Interviewer: The target is the RCK C-terminal domain of the putative transport protein VV1438 from Vibrio vulnificus: KEVFDRNLLDLRIVEEEIVVKSDAIAGKRLSDLNLSEYGCFLNRVIRAQIEMPMDLDIVLAKGDILQVSGEKSRVHGLAERIGF

The starting design is a nanobody of 119 residues: EVQLVESGGGLVQAGGSLRLFCAASGFTFTPAIDAWLRQAPGKRREWVALIYVNGNTAYAKSVKDRFTISRDNAKNTVSLQMNSLKPEDTAIYFCAKEYREGSRWQYSWGQGTQVTVSS

Modelled complex:
């Protein structure tokens, strides 16, 4: 356990790529993901090696890659919930 | 619809400092995450700093203790103070906002401002 405040100040912020593989996510609009409520920030969406415009409310498709940033446990939890 | 415009970029010598600003318009205050990201030539865009709804901040390891993100809700601006700059900090810097509009979450991005750090 990293119990001291100084150790906790070294929170592991990660940047991960989550591949949209779940039918629960494919077909949803980007605006429906609510990533900020999970403490994650969506950096970019990649489709067929092309970065999608983030100012459009795109409909996610299987194979889309979501690149997110946030605390490691939150990002990994998000990946288990909406990815794989 | 929120529109974001970055400013404050430029050429600076290694070891120097620079302060970037992100002005938001078309925005009535609402809970949001504000971020700075950067993209160097030939590389993927990477996050640099975040400021959460509650004001907590987070930084990429490569910039921690050198960069500081701040938010001024009264002026509707977000800034990035960059100290001890290195040539590898050379990139286009973007501000971004993840926010709620009605029942939907929205994402807005600026067009970017160039920062060049010479050795």
């Amino acid at each position: 356990k990293e119990v001291f405040d100084r150790n906790l100040l070294d929170l592991r912020i990660v940047e991960e790529e989550i591949v949209v593989k779940s039918d629960a996510i494919a077909g949803k609009r980007l605006s429906d993901l609510n990533l900020s409520e999970y403490g994650c920030f969506l950096n970019r969406v990649i489709r067929a090696q092309i970065e999608m415009p983030m100012d459009l409310d795109i409909v996610l498709a299987k194979g889309d890659i979501l690149q997110v940033s946030g605390e490691k446990s939150r990002v990994h939890g998000l990946a288990e919930r909406i990815g794989f | 619809e929120v529109q974001l415009v970055e400013s404050g970029g430029g050429l600076v010598q290694a070891g120097g400092s620079l302060r970037l600003f992100c002005a938001a318009s078309g925005f009535t205050f609402t809970p949001a995450i504000d971020a700075w990201l950067r993209q160097a030539p030939g590389k993927r865009r990477e996050w640099v700093a975040l400021i959460y709804v509650n004001g907590n901040t987070a930084y990429a390891k490569s910039v921690k203790d050198r960069f500081t993100i701040s938010r001024d809700n009264a002026k509707n601006t977000v800034s990035l103070q960059m100290n001890s700059l290195k040539p590898e900090d050379t990139a286009i810097y973007f501000c971004a906002k993840e926010y709620r509009e009605g029942s939907r979450w929205q994402y807005s991005w600026g067009q970017g401002t160039q920062v060049t750090v010479s050795s």

How does it sit on the target?

Designer: The prediction finds no placement it can trust. Every structure and every effect on binding here is computed rather than measured. Residues are numbered sequentially along each chain, without an antibody scheme. Each mutant is built on the best design so far, the incumbent, and compared with it.

Interviewer: Would the L50F/Y52L/A58Y/E98W mutant be a stronger or a weaker candidate for binding?

Designer: Probably weaker, by prediction. It rearranges aromatic bulk in CDR2 and replaces a CDR3 acid with tryptophan. Neither design docks reliably, so contacts can't explain the difference. The starting design stays.

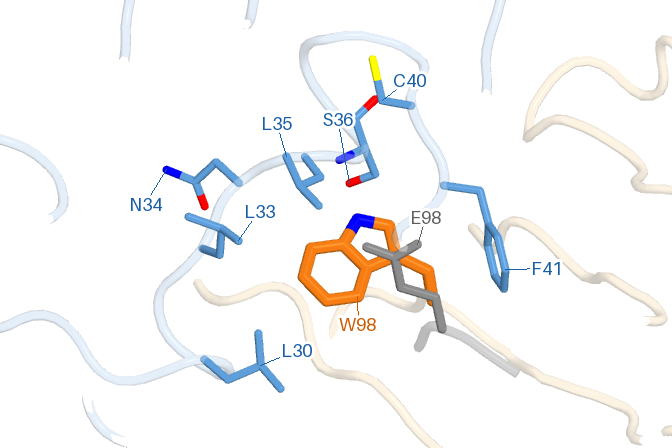
E98W, with the old side chain gray, the new one orange and target residues, including L35, S36, C40 and F41, blue. These views use one predicted model apiece and draw its polar contacts as dashes; the text follows the consensus of the predictions, so the two can differ.

Interviewer: Say whether E98Q/R104E/Q106Y/Y107Q raises binding.

Designer: It doesn't; it lowers predicted binding. These CDR3 mutations remove one charge, reverse another and swap a glutamine with its neighbouring tyrosine. The placement remains too uncertain to offer a reason, and they are dropped.

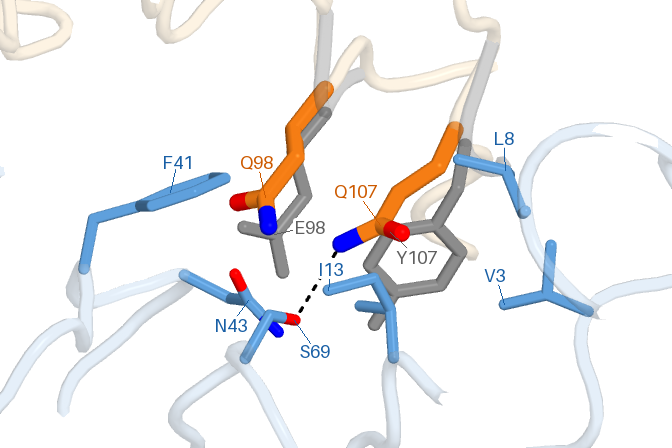
Y107Q and E98Q with target I13, F41, N43 and S69, the old binder laid onto the new pose.

Interviewer: How does A32Y/E98Q/Q106G/Y107Q fare against the incumbent?

Designer: It fares better in the prediction and becomes the incumbent. A definite pose appears. Binder Q98 hydrogen-bonds to the backbone of target C40 and L42, binder Q107 also bonds to the backbone of L42, and both rest against target F41. Glutamine can donate and accept hydrogen bonds, which suits exposed backbone. Binder G106 only grazes target L56, and binder Y32 has no lasting contact.

Both glutamines were also in the previous mutant, so their setting evidently matters, and no single mutation earns the credit.

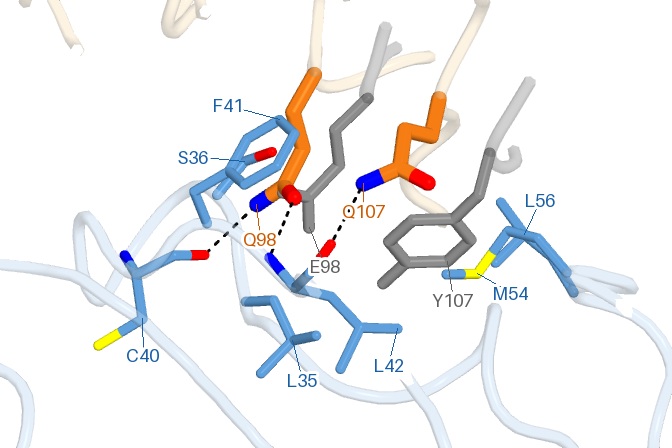
E98Q and Y107Q with target residues including C40, F41, L42 and L56.

Interviewer: How would you describe the impact of I33Y/Y52R/Q98R/Y99N on binding?

Designer: Strongly negative, the prediction says. In the incumbent, I33 lies against target G39, C40 and F41, while the binder's Y52 hydrogen-bonds to the backbone of target G39 and E71. Binder Y99 just brushes target S36. The mutant has no dependable pose. Long, charged arginines may be poor substitutes for the backbone-binding Y52 and Q98, or the new tyrosine may crowd the site. None of this is kept.

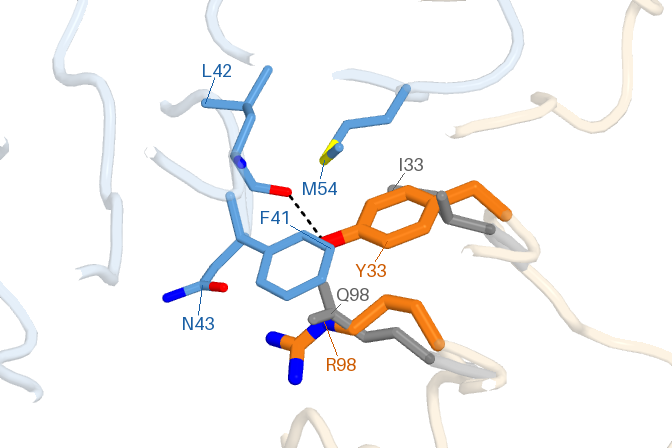
I33Y and Q98R with target F41, L42, N43 and M54, the old binder overlaid on the new pose.

Interviewer: Is I33A/Q98A/R104K/G106K bad news for binding?

Designer: Yes, it's predicted to be, so the incumbent stands. Both alanines still touch target F41, but binder position 33 loses target G39 and C40, and position 98 loses its hydrogen bonds. Binder R104 had salt bridges to target D32 and D57; lysine keeps only the first, along with a hydrogen bond to target S31. Binder K106 finds no steady partner.

The pose shifts, bringing the binder's framework W47 onto target F41 and N43, but that apparently fails to cover the losses.

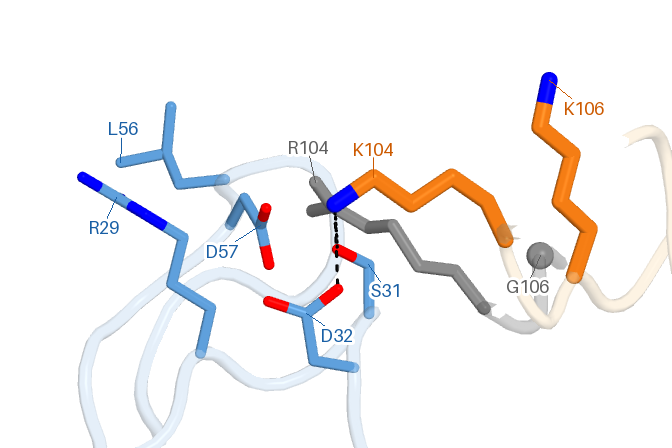
R104K and G106K with target R29, S31, D32, L56 and D57.

Interviewer: Would Y52M/A58L/R104D/Q107L make a stronger or a weaker candidate?

Designer: Far weaker, as modelled, and it is set aside. No reliable pose survives. Methionine and leucine cannot reproduce the hydrogen bonds that binder Y52 and Q107 made to target backbone, and aspartate at 104 would face the acids that arginine paired with. Leucine also adds bulk where binder A58 met target I13. Any of these could contribute.

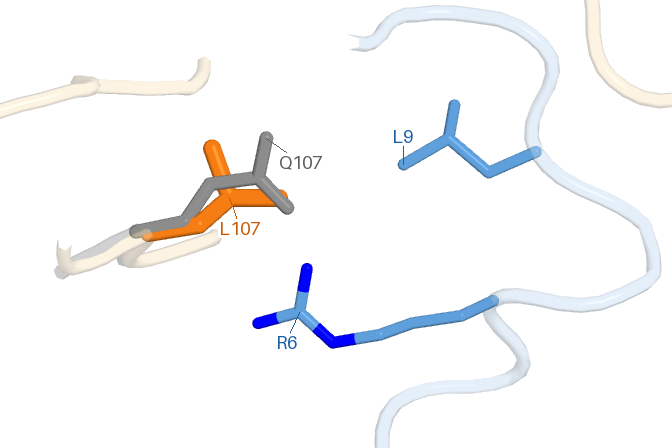
Q107L with target R6 and L9, the old binder superposed on the new pose.

Interviewer: Say whether R104W alone raises binding.

Designer: It doesn't; computed binding falls. The arginine, though close to the like-charged target R29, hydrogen-bonded to target S31 and paired with target D32 and D57. Tryptophan gives these up and lies against target F4 in a different pose. A large aromatic ring seems ill suited to the original polar patch. The incumbent is unchanged.

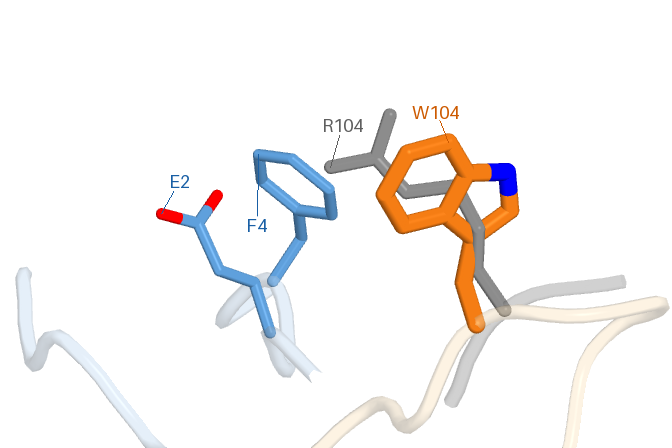
R104W with target E2 and F4, the old binder laid onto the new pose.

Interviewer: How does L50V/Y99T/W105V/Q107L fare?

Designer: Far worse, by prediction, and it isn't carried forward. The incumbent's W105 nestles among target L30, L33, L35, L42 and L56 and hydrogen-bonds to target backbone. Valine is much too small to fill that space. Binder L50, which covered target F41 and S69, also shrinks, and Q107 loses its amide. The pose becomes uncertain. Losing the tryptophan is a plausible cause, but this mutant doesn't isolate it.

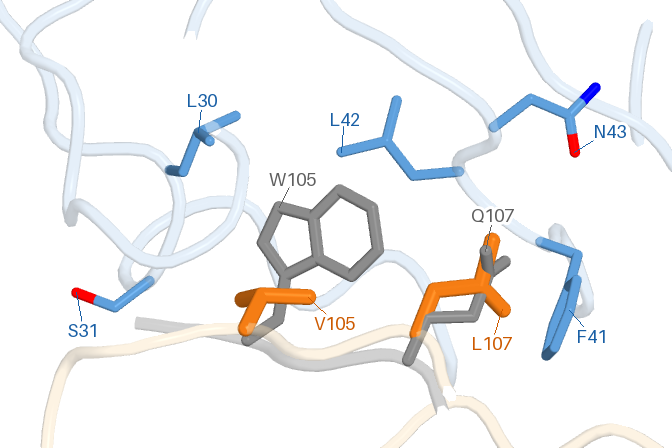
W105V and Q107L with target L30, S31, F41, L42 and N43, the old binder overlaid on the new pose.

Interviewer: What is the impact of D34E/N54D/T57I/R104A?

Designer: Positive, most likely, according to the prediction, and this is the new incumbent. Binder position 54, previously without a steady partner, now forms a salt bridge with target R74. Binder I57 brushes target L11, while E34, like the aspartate before it, makes no consistent contact. Binder A104 surrenders the arginine's salt bridges and only skims target S31.

The pose shifts, with binder W47 reaching target F41 and binder L50 reaching target I13. The new charge pair may help, as may removing a positive charge near target R29. In this combination, at least, the arginine is dispensable.

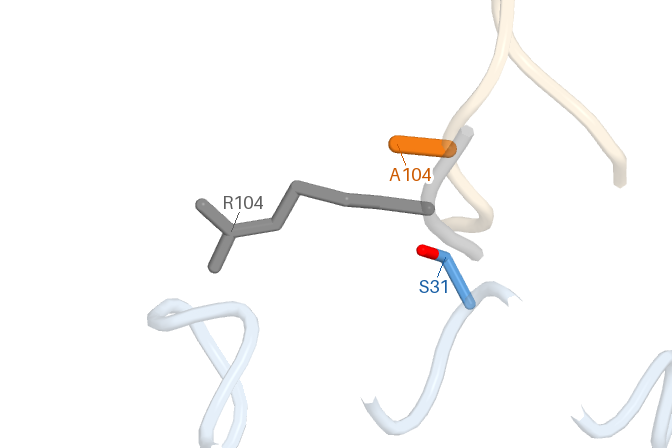
R104A with target S31, the old binder superposed on the new pose.

Interviewer: Is I33A/N56R/I57T/A58L bad news?

Designer: Yes, very bad news for predicted binding, so the incumbent holds. The mutant cannot be placed with confidence. It trims binder I33 over target G39, C40 and F41, replaces the N56 that hydrogen-bonded to target R74, restores threonine at 57 and enlarges A58, which sat against target E71. Lost packing in CDR1 and crowding in CDR2 are both possible.

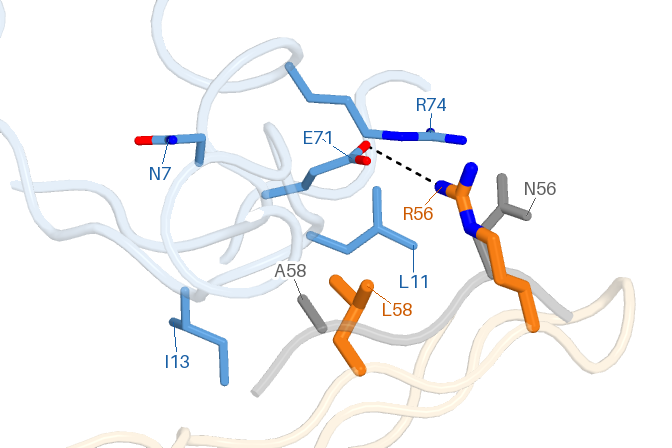
A58L and N56R with target N7, L11, I13, E71 and R74.

Interviewer: Would T30D/E34M/N56R/A58L be stronger or weaker?

Designer: Much weaker, it seems from the model, and it is discarded. Again the pose is unresolved. Binder T30 and E34 had no steady contacts, so suspicion falls on N56R and A58L, shared with the previous mutant, which add bulk beside target R74 and E71. Indirect effects of the other two remain possible.

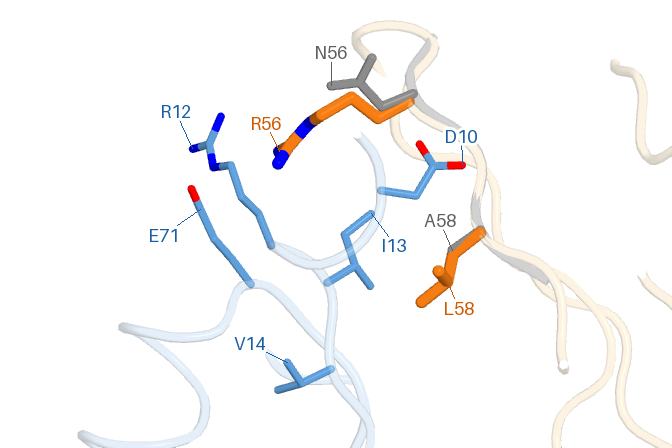
A58L and N56R with target D10, R12, I13, V14 and E71, the old binder laid onto the new pose.

Interviewer: Say whether I33S raises binding.

Designer: It doesn't; it lowers predicted binding sharply and is rejected. This mutation alone leaves the binder without a settled pose. Serine is probably too small to replace isoleucine's packing against target G39, C40 and F41.

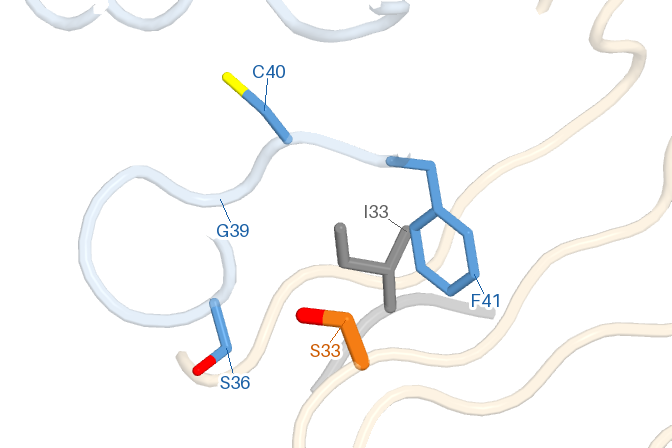
I33S with target S36, G39, C40 and F41.

Interviewer: How does N56R fare on its own?

Designer: It fares worse in the prediction, so asparagine stays. The arginine trades a hydrogen bond with target R74 for a salt bridge with target E71 and contact with target L11. The pose shifts, and binder W47 loses its contacts with target F41 and S69. A new salt bridge can apparently cost more elsewhere than it gains.

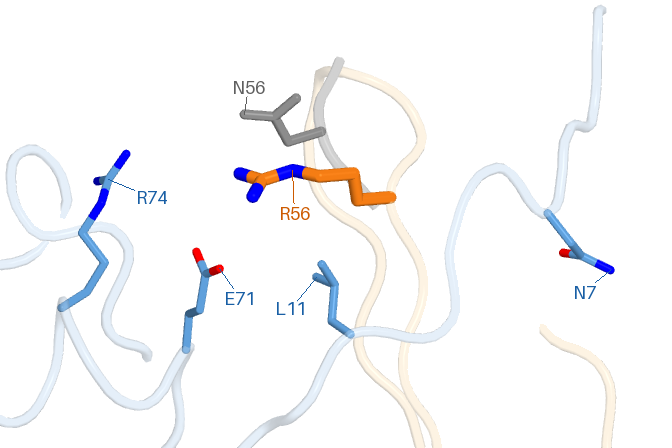
N56R with target N7, L11, E71 and R74.

Interviewer: How would you describe the impact of I33N?

Designer: Positive, as computed, and it is kept. Asparagine gives up target G39 and C40, but still leans on target F41 and adds a hydrogen bond to the backbone of target S36. Elsewhere, binder R45 and W47 gain hydrogen bonds to target N43, though some other contacts go. Serine is polar too, so polarity alone isn't the explanation. Asparagine may have the reach to pack and bond at once.

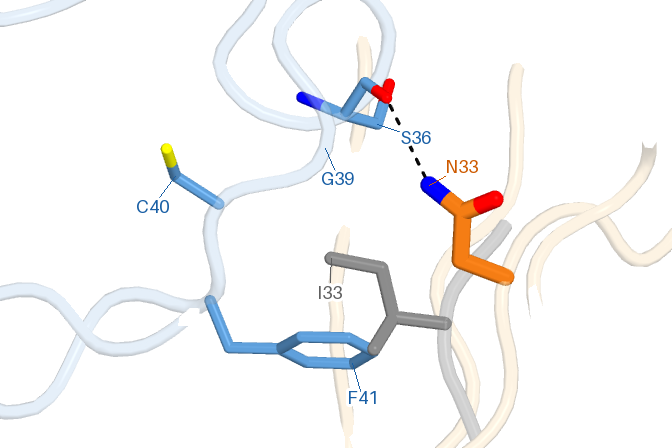
I33N with target S36, G39, C40 and F41.

Interviewer: Which design is best overall?

Designer: That one, carrying A32Y/I33N/D34E/N54D/T57I/E98Q/R104A/Q106G/Y107Q: EVQLVESGGGLVQAGGSLRLFCAASGFTFTPYNEAWLRQAPGKRREWVALIYVDGNIAYAKSVKDRFTISRDNAKNTVSLQMNSLKPEDTAIYFCAKQYREGSAWGQSWGQGTQVTVSS

It is predicted to bind far better than the starting design, with moderate confidence in the interface.

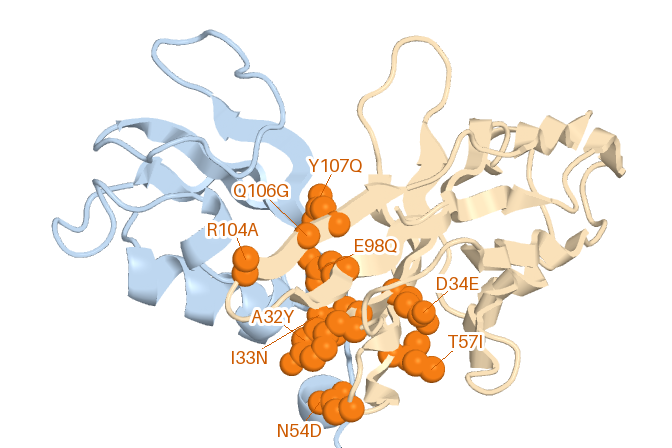
The whole final complex, with the target pale blue, the binder pale orange and side chains that differ from the start as orange spheres.

Interviewer: So what does this target want from a binder?

Designer: The predictions favor surrounding target F41 while hydrogen-bonding to the nearby backbone. On the binder, that means neutral amides at N33, Q98 and Q107, with A35, W47 and L50 supplying packing. To one side, they favor a large aromatic, W105, against target L35 and L56. To the other, they favor Y52 bonding to the backbone of target G39 and E71, an acid at binder position 54 facing target R74, and compact residues at 56 and 58. Most of these preferences are inferred from contacts and combined mutations.

The single mutations give the clearest warnings: avoid serine at binder position 33, arginine at 56 and tryptophan at 104. Less directly, the predictions also disfavor shrinking W105, or replacing the side chains that bond to target backbone with ones that cannot.